Student: How does a binder cover exposed hydrophobic side chains while satisfying the polar backbone beside them? That is the problem this site on AAEL001025-PA poses.

The target sequence is: MLDHKKCEAASQILNKAEPLFITRSEAFKFAVGDTIALPCEVSSPGSYMLAWKRGIAILTAGSTKVTPDPRVRLVNGYTLQILDASQQDAGDYICQMATMNPREITHHVEILAYNK

The starting minibinder, 75 residues long, is: SLEEEILELIAEVLAQGDPKATPTARWLLRLFRSARRRLRRSGSEEAAADYRFLLRQIKYVLKIVLKQVREKRQQ

This is the structural model for those sequences.
């Protein structure tokens, strides 16, 4: 018989140590000129990195801004902000965590013609 | 080459044994390998340009991570 306590402890470590996204993937609508704000919260912040990606580009890695776009920043932890939204900002944004089994959420952004 | 530089930086980060940096370096390696697979499947000049762009970003992040780990060890 395999050591049941050893197997059980390993399973519990994997289950308890691996963070889960609290934030769910959502669709957001913003008007041209708005500040885009996309949340990314996890259940157990720890020894992992969160990264924001769009298409082929890395926007942020951990707390570090990687994109040269001056409108992009992180606020209140890992909420992605993009100032002065334009039609080019529409699309999918991925928040991915660098765990042993990488997981991600995807937010879809629509940019509406300015109505104000 | 840029690919060789990235692999060397990954190896340097992993050699530090830092519990926060090691998962990050492995994640970046995974991104690198995924991007290389996409280029091999497509083969277009657009895919090659995207690949090089992403590799420059990966290199940039690795340099920041390595600097942070080295500064932490000196404190």
């Amino acid at each position: 018989m395999l050591d049941h306590k050893k197997c059980e402890a390993a399973s519990q470590i994997l289950n308890k140590a691996e963070p889960l996204f609290i934030t769910r993937s959502e669709a957001f609508k913003f008007a041209v000129g708005d500040t885009i704000a996309l949340p990314c919260e996890v259940s157990s912040p720890g020894s992992y990195m969160l990264a924001w990606k769009r298409g082929i580009a890395i926007l942020t890695a951990g707390s570090t801004k990687v994109t040269p776009d001056p409108r992009v920043r992180l606020v209140n932890g890992y909420t992605l902000q993009i100032l002065d939204a334009s039609q080019q900002d529409a699309g999918d944004y991925i928040c991915q965590m660098a765990t042993m089994n990488p997981r991600e959420i995807t937010h879809h952004v629509e940019i509406l013609a300015y109505n104000k | 080459s840029l690919e060789e530089e990235i692999l060397e930086l990954i190896a340097e980060v992993l050699a530090q044994g830092d519990p926060k940096a090691t998962p990050t370096a492995r994640w970046l390696l995974r991104l690198f390998r995924s991007a290389r697979r996409r280029l091999r499947r497509s083969g277009s000049e657009e895919a090659a340009a995207d690949y090089r762009f992403l590799l420059r970003q990966i290199k940039y992040v690795l340099k920041i991570v390595l600097k942070q780990v080295r500064e932490k060890r000196q404190q």

Tutor: All structures and binding effects here are predictions, not measurements. The binder's second helix lays W27 against target M49, A51, Q96, A98 and P102. Its third helix covers target I56, A57, I58, A61 and V66.

Student: What happens with the binder mutations R30W, D50E, L54D and Y60F?

Tutor: R30 hydrogen-bonds to the backbone of target M100 and touches P102, while D50, L54 and Y60 meet target I56, I58 and V66, respectively. The result is a large predicted loss, with no reliable binding pose. Aspartate beside a hydrophobic patch may be costly, but the mutations aren't separated.

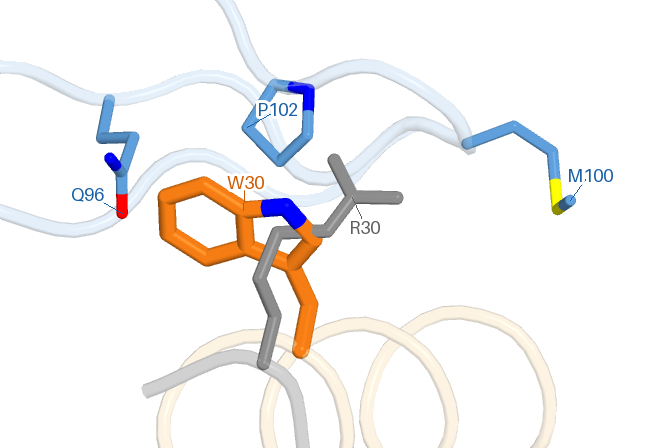
R30W is shown near target Q96, M100 and P102, with the old side chain gray, the new orange and target residues blue. The close-ups each come from a single predicted structure, whose polar contacts are dashed; some don't hold up in repeat predictions, and the text doesn't count them.

Student: What about L54M alone, replacing the leucine on target I58?

Tutor: It far outperforms the start in silico and becomes the current lead. Methionine lies against target I56. Binder Q57 leaves target V66 and adds a hydrogen bond to the I56 backbone, while binder I64 reaches target T64. The flexible side chain may let the helix settle better.

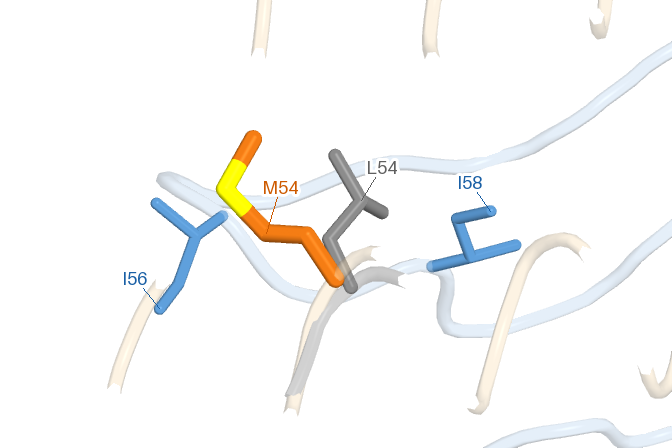
L54M is shown with target I56 and I58.

Student: Suppose we add P23G, R30Y, L31M and F53Y.

Tutor: P23 touches target Y48, R30 keeps its partners, L31 grazes target K53 and I58, and F53 covers target I56 and A57. The combination is expected to hurt. M31 and Y53 make hydrophobic contacts, but G23 only brushes target A98 and Y30 lacks arginine's hydrogen bond. Glycine might also loosen the helix.

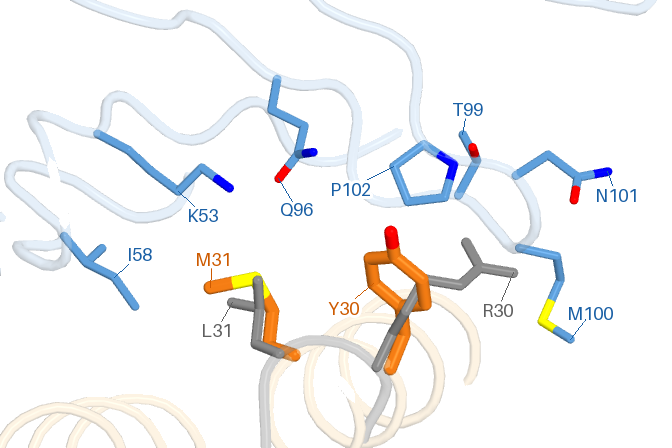
R30Y and L31M appear with target K53, I58, M100 and P102.

Student: And L31N, where leucine only skims the target?

Tutor: Predicted binding is essentially unchanged. Asparagine hydrogen-bonds to target K53, perhaps just repaying the cost of shedding water. The current lead keeps leucine.

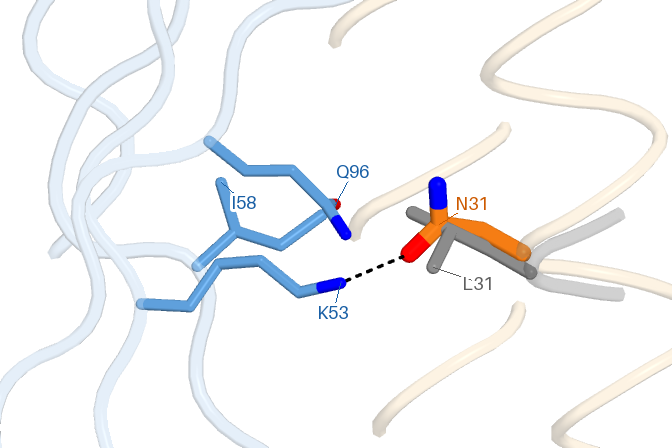
L31N appears beside target K53, I58 and Q96.

Student: How do T24A, S42T, M54L and I64V fare?

Tutor: T24, M54 and I64 touch target M49, I56 and T64, respectively, while S42 has no lasting partner. The predicted effect is negative. A24 and V64 retain their contacts, but L54 returns to target I58, and binder Q57 loses its bond to target I56. The reversal at 54 is a plausible cause, though not isolated here.

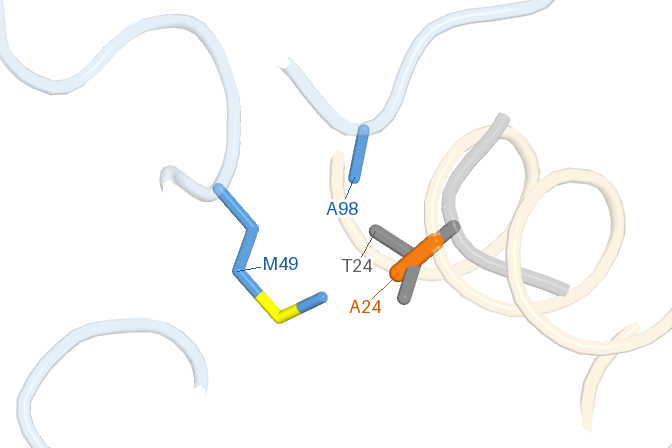
T24A is shown with target M49 and A98.

Student: Binder Q57 touches target A57 and I58 and hydrogen-bonds to the I56 and I58 backbone. What does Q57S do?

Tutor: It is computed to be strongly unfavorable, and the binder cannot be placed with confidence. Serine is probably too short to make those bonds.

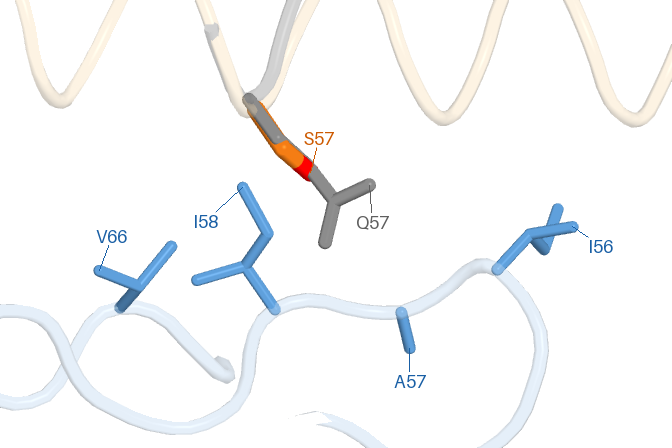
Q57S appears with target I56, A57, I58 and V66.

Student: What about Q57I at that same backbone contact?

Tutor: That is a large predicted loss too, again without a dependable pose. Isoleucine's side chain cannot hydrogen-bond. Together, the two variants suggest that this position needs both reach and polarity.

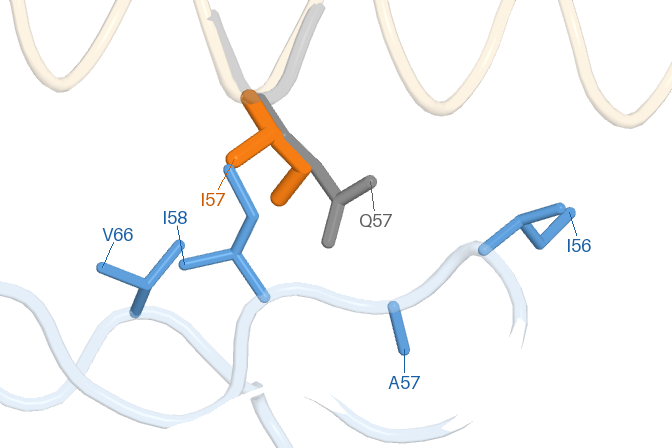
Q57I is overlaid on the earlier design's pose, near target I56, A57, I58 and V66.

Student: Binder Y60 rests on target V66. What does Y60F do alone?

Tutor: It brings a predicted gain and joins L54M in the current lead. The ring still meets target V66, so the contacts don't explain the difference. Removing the hydroxyl may make the ring easier to bury.

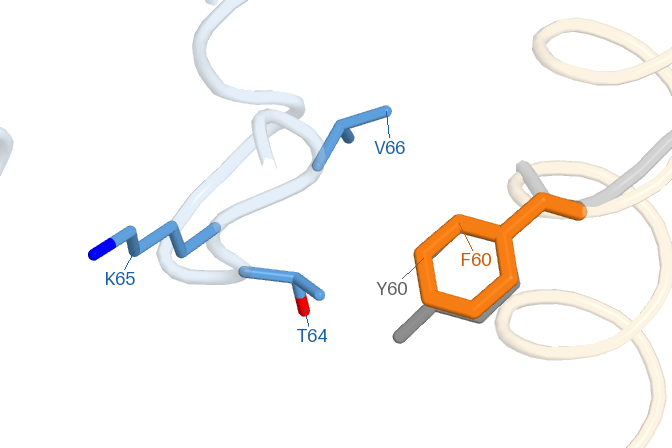
Y60F is shown with target T64, K65 and V66.

Student: And V61M, where binder valine touches target A61?

Tutor: It underperforms badly in silico, leaving no trustworthy pose. Methionine may be too long for the space.

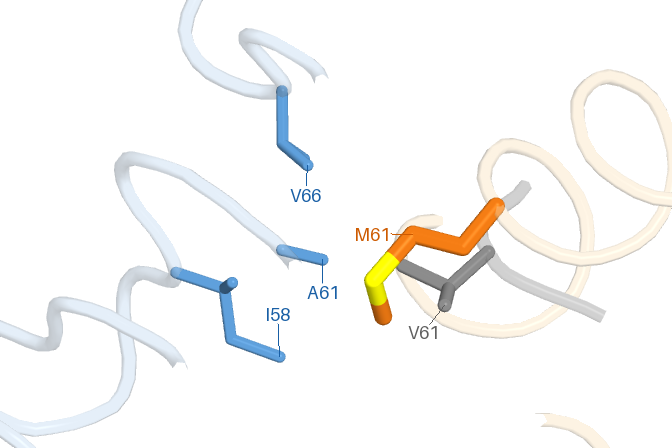
V61M appears near target I58, A61 and V66.

Student: Binder L31 now lightly touches target K53, I58 and Q96. What about L31Y?

Tutor: It is computed to be unfavorable. Tyrosine contacts target I58 and bonds to the I56 backbone, and binder W27 and V61 gain contacts, but binder K20 loses its bond to the backbone of target G46. Accommodating the ring may shift the binder at a cost elsewhere.

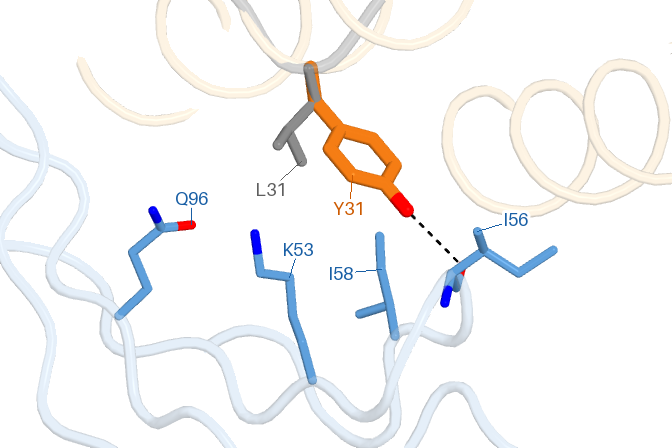
L31Y is shown with target K53, I56, I58 and Q96.

Student: What does Q74A do, given that this glutamine has no stable target contact?

Tutor: The predicted effect is neutral, and it isn't kept. Alanine finds no partner either, which probably explains why.

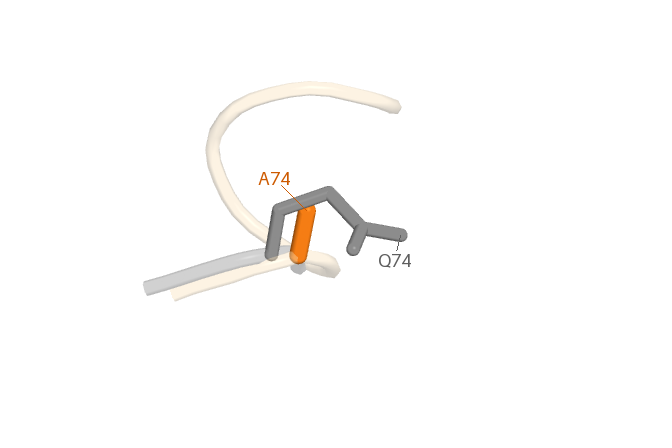
Q74A is shown with no target residue close enough to draw.

Student: R40E reverses a charge at another position without a steady partner. Does that matter?

Tutor: It performs about the same in silico, so arginine stays. Glutamate also makes no lasting contact, and is probably too distant to matter.

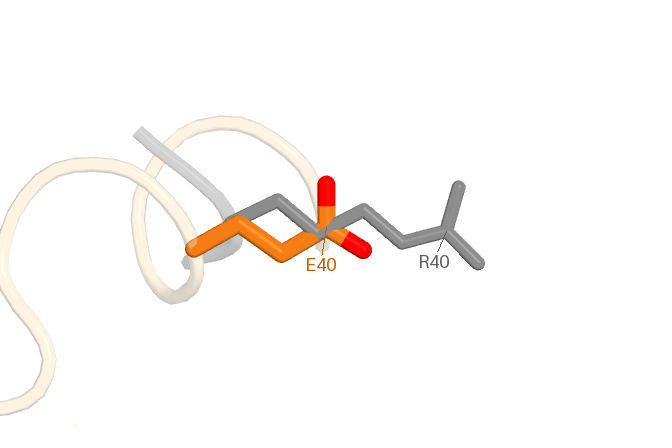
R40E appears with no target residue in drawing range.

Student: What about R30Y alone, replacing the arginine on target M100 and P102?

Tutor: It is expected neither to help nor to hurt. Tyrosine keeps target P102 but drops the M100 bond. Binder W27 trades packing on target Q96 for T99, and binder K20 loses its backbone bond. The earlier loss in the variant containing R30Y therefore probably involves its companions.

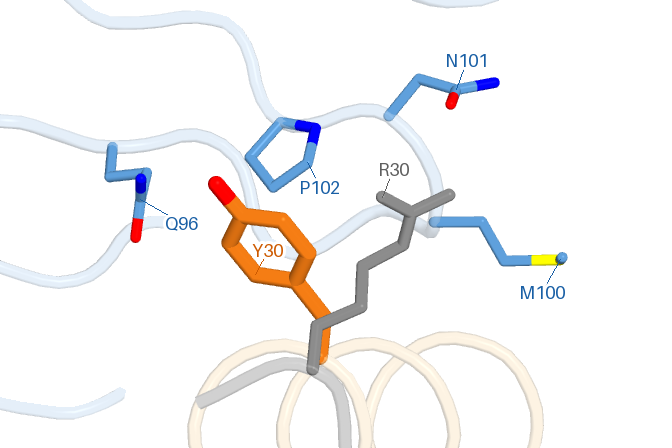
R30Y is shown with target Q96, M100, N101 and P102.

Student: And R30F in the same spot?

Tutor: Again there is no clear predicted change, and arginine remains. Phenylalanine also rests on target P102, with the same shift in binder W27. Ring packing may offset the missing hydrogen bond.

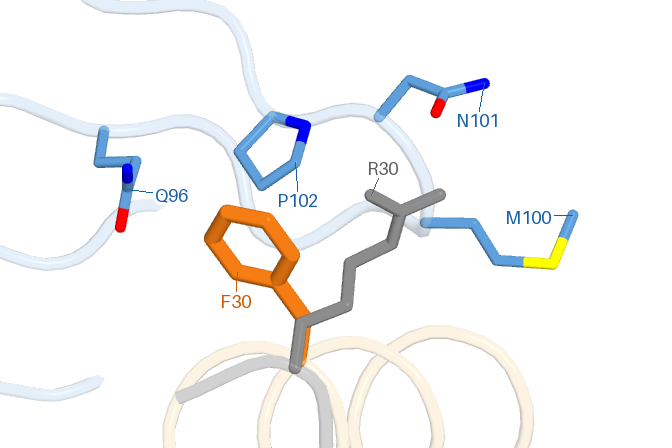
R30F appears with target Q96, M100, N101 and P102.

Student: Binder F53 covers target I56 and A57. How does F53L fare?

Tutor: The predicted effect is strongly negative, and no convincing pose emerges. Leucine is hydrophobic too, so the ring's breadth and shape probably matter.

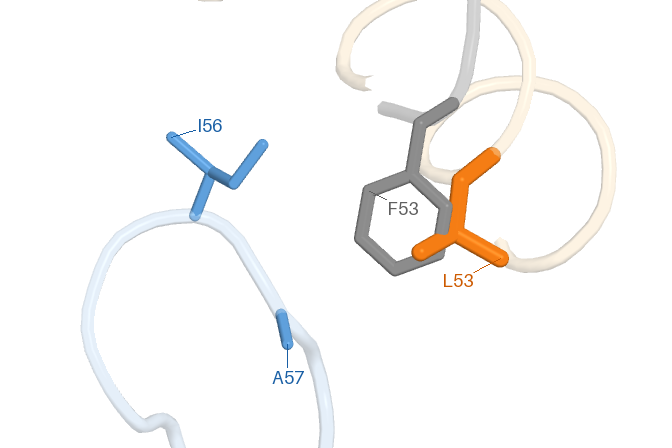
F53L is shown beside target I56 and A57.

Student: What about P23I, R26S, L31H and F60D together?

Tutor: P23, R26 and F60 touch target Y48, M100 and V66, respectively, and L31 makes only glancing contacts. This variant is expected to hurt greatly. I23 meets target S47 and H31 meets target I58, but S26 and D60 disengage, and binder K20 and Q57 each lose a backbone bond. Replacing the ring on target V66 with a charge is one plausible cause.

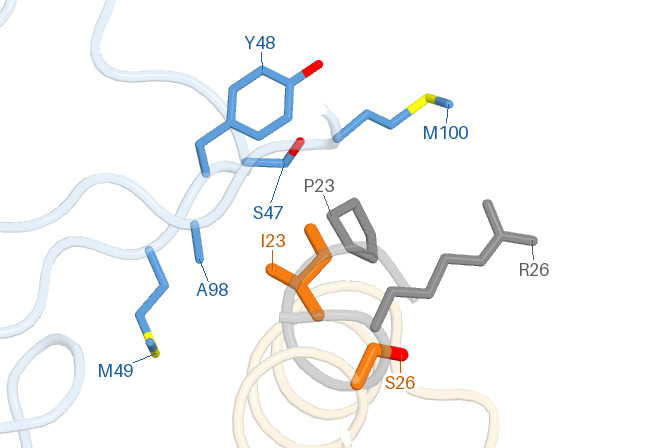
P23I and R26S appear near target S47, Y48 and M100.

Student: And W27I, F60W, I64L and Q68L?

Tutor: W27 spans its broad patch and hydrogen-bonds to target Q96. F60 touches target V66, and I64 meets target T64, which binder Q68 only grazes. The set is computed to be highly unfavorable, with no reliable placement. Losing tryptophan's large ring could explain this, though the other mutations may contribute.

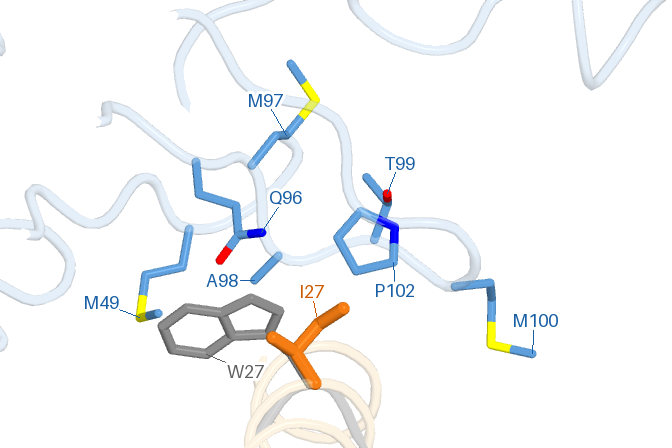
W27I is overlaid on the earlier design's pose, near target M49, Q96, A98 and P102.

Student: What happens with P23N, R26G, R33D and V61I?

Tutor: P23, R26 and V61 touch target Y48, M100 and A61, respectively, while R33 has no steady partner. This variant outperforms the current lead in silico and replaces it. N23 bonds to the backbone of target S47 and touches T99, and I61 spans target I58, A61 and V66. G26 only brushes target M100, D33 stays unengaged, and binder K20 and W27 exchange some contacts. The new bond and fuller packing may outweigh the lost contacts, but no single mutation can be credited.

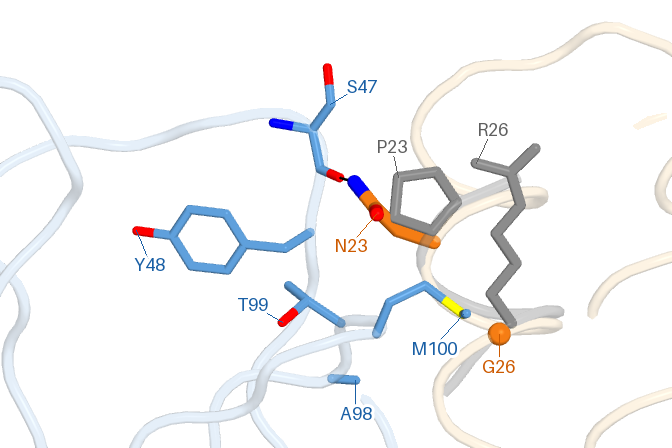
P23N and R26G are shown with target S47, Y48, T99 and M100.

Student: Which design is best overall?

Tutor: That one, a large predicted gain over the start with a confidently modelled interface. It carries P23N, R26G, R33D, L54M, Y60F and V61I.

Its sequence is: SLEEEILELIAEVLAQGDPKATNTAGWLLRLFDSARRRLRRSGSEEAAADYRFMLRQIKFILKIVLKQVREKRQQ

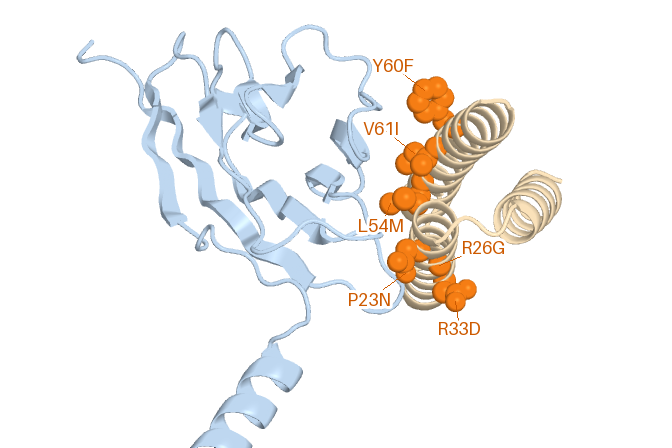
The final complex shows the target in pale blue and the binder in pale orange, with side chains that differ from the start as orange spheres.

Student: So what does this target want from a binder?

Tutor: The predictions favor glutamine at binder position 57, bonding to the backbone of target I56 and I58, with well-fitted hydrophobic side chains around it. That means an aromatic ring at binder 53, methionine at 54, phenylalanine at 60, and valine or isoleucine at 61. On the second helix, they favor keeping W27 across target M49, Q96 and A98, and possibly asparagine at 23, though both rest on combined mutations. Binder position 30 accepts arginine, tyrosine or phenylalanine against target P102.

They argue against serine or isoleucine at binder 57, leucine at 53, methionine at 61 and tyrosine at 31, and more tentatively against aspartate at 54 or 60. An extra hydrogen bond alone need not improve predicted binding, as both polar single mutations at 31 show.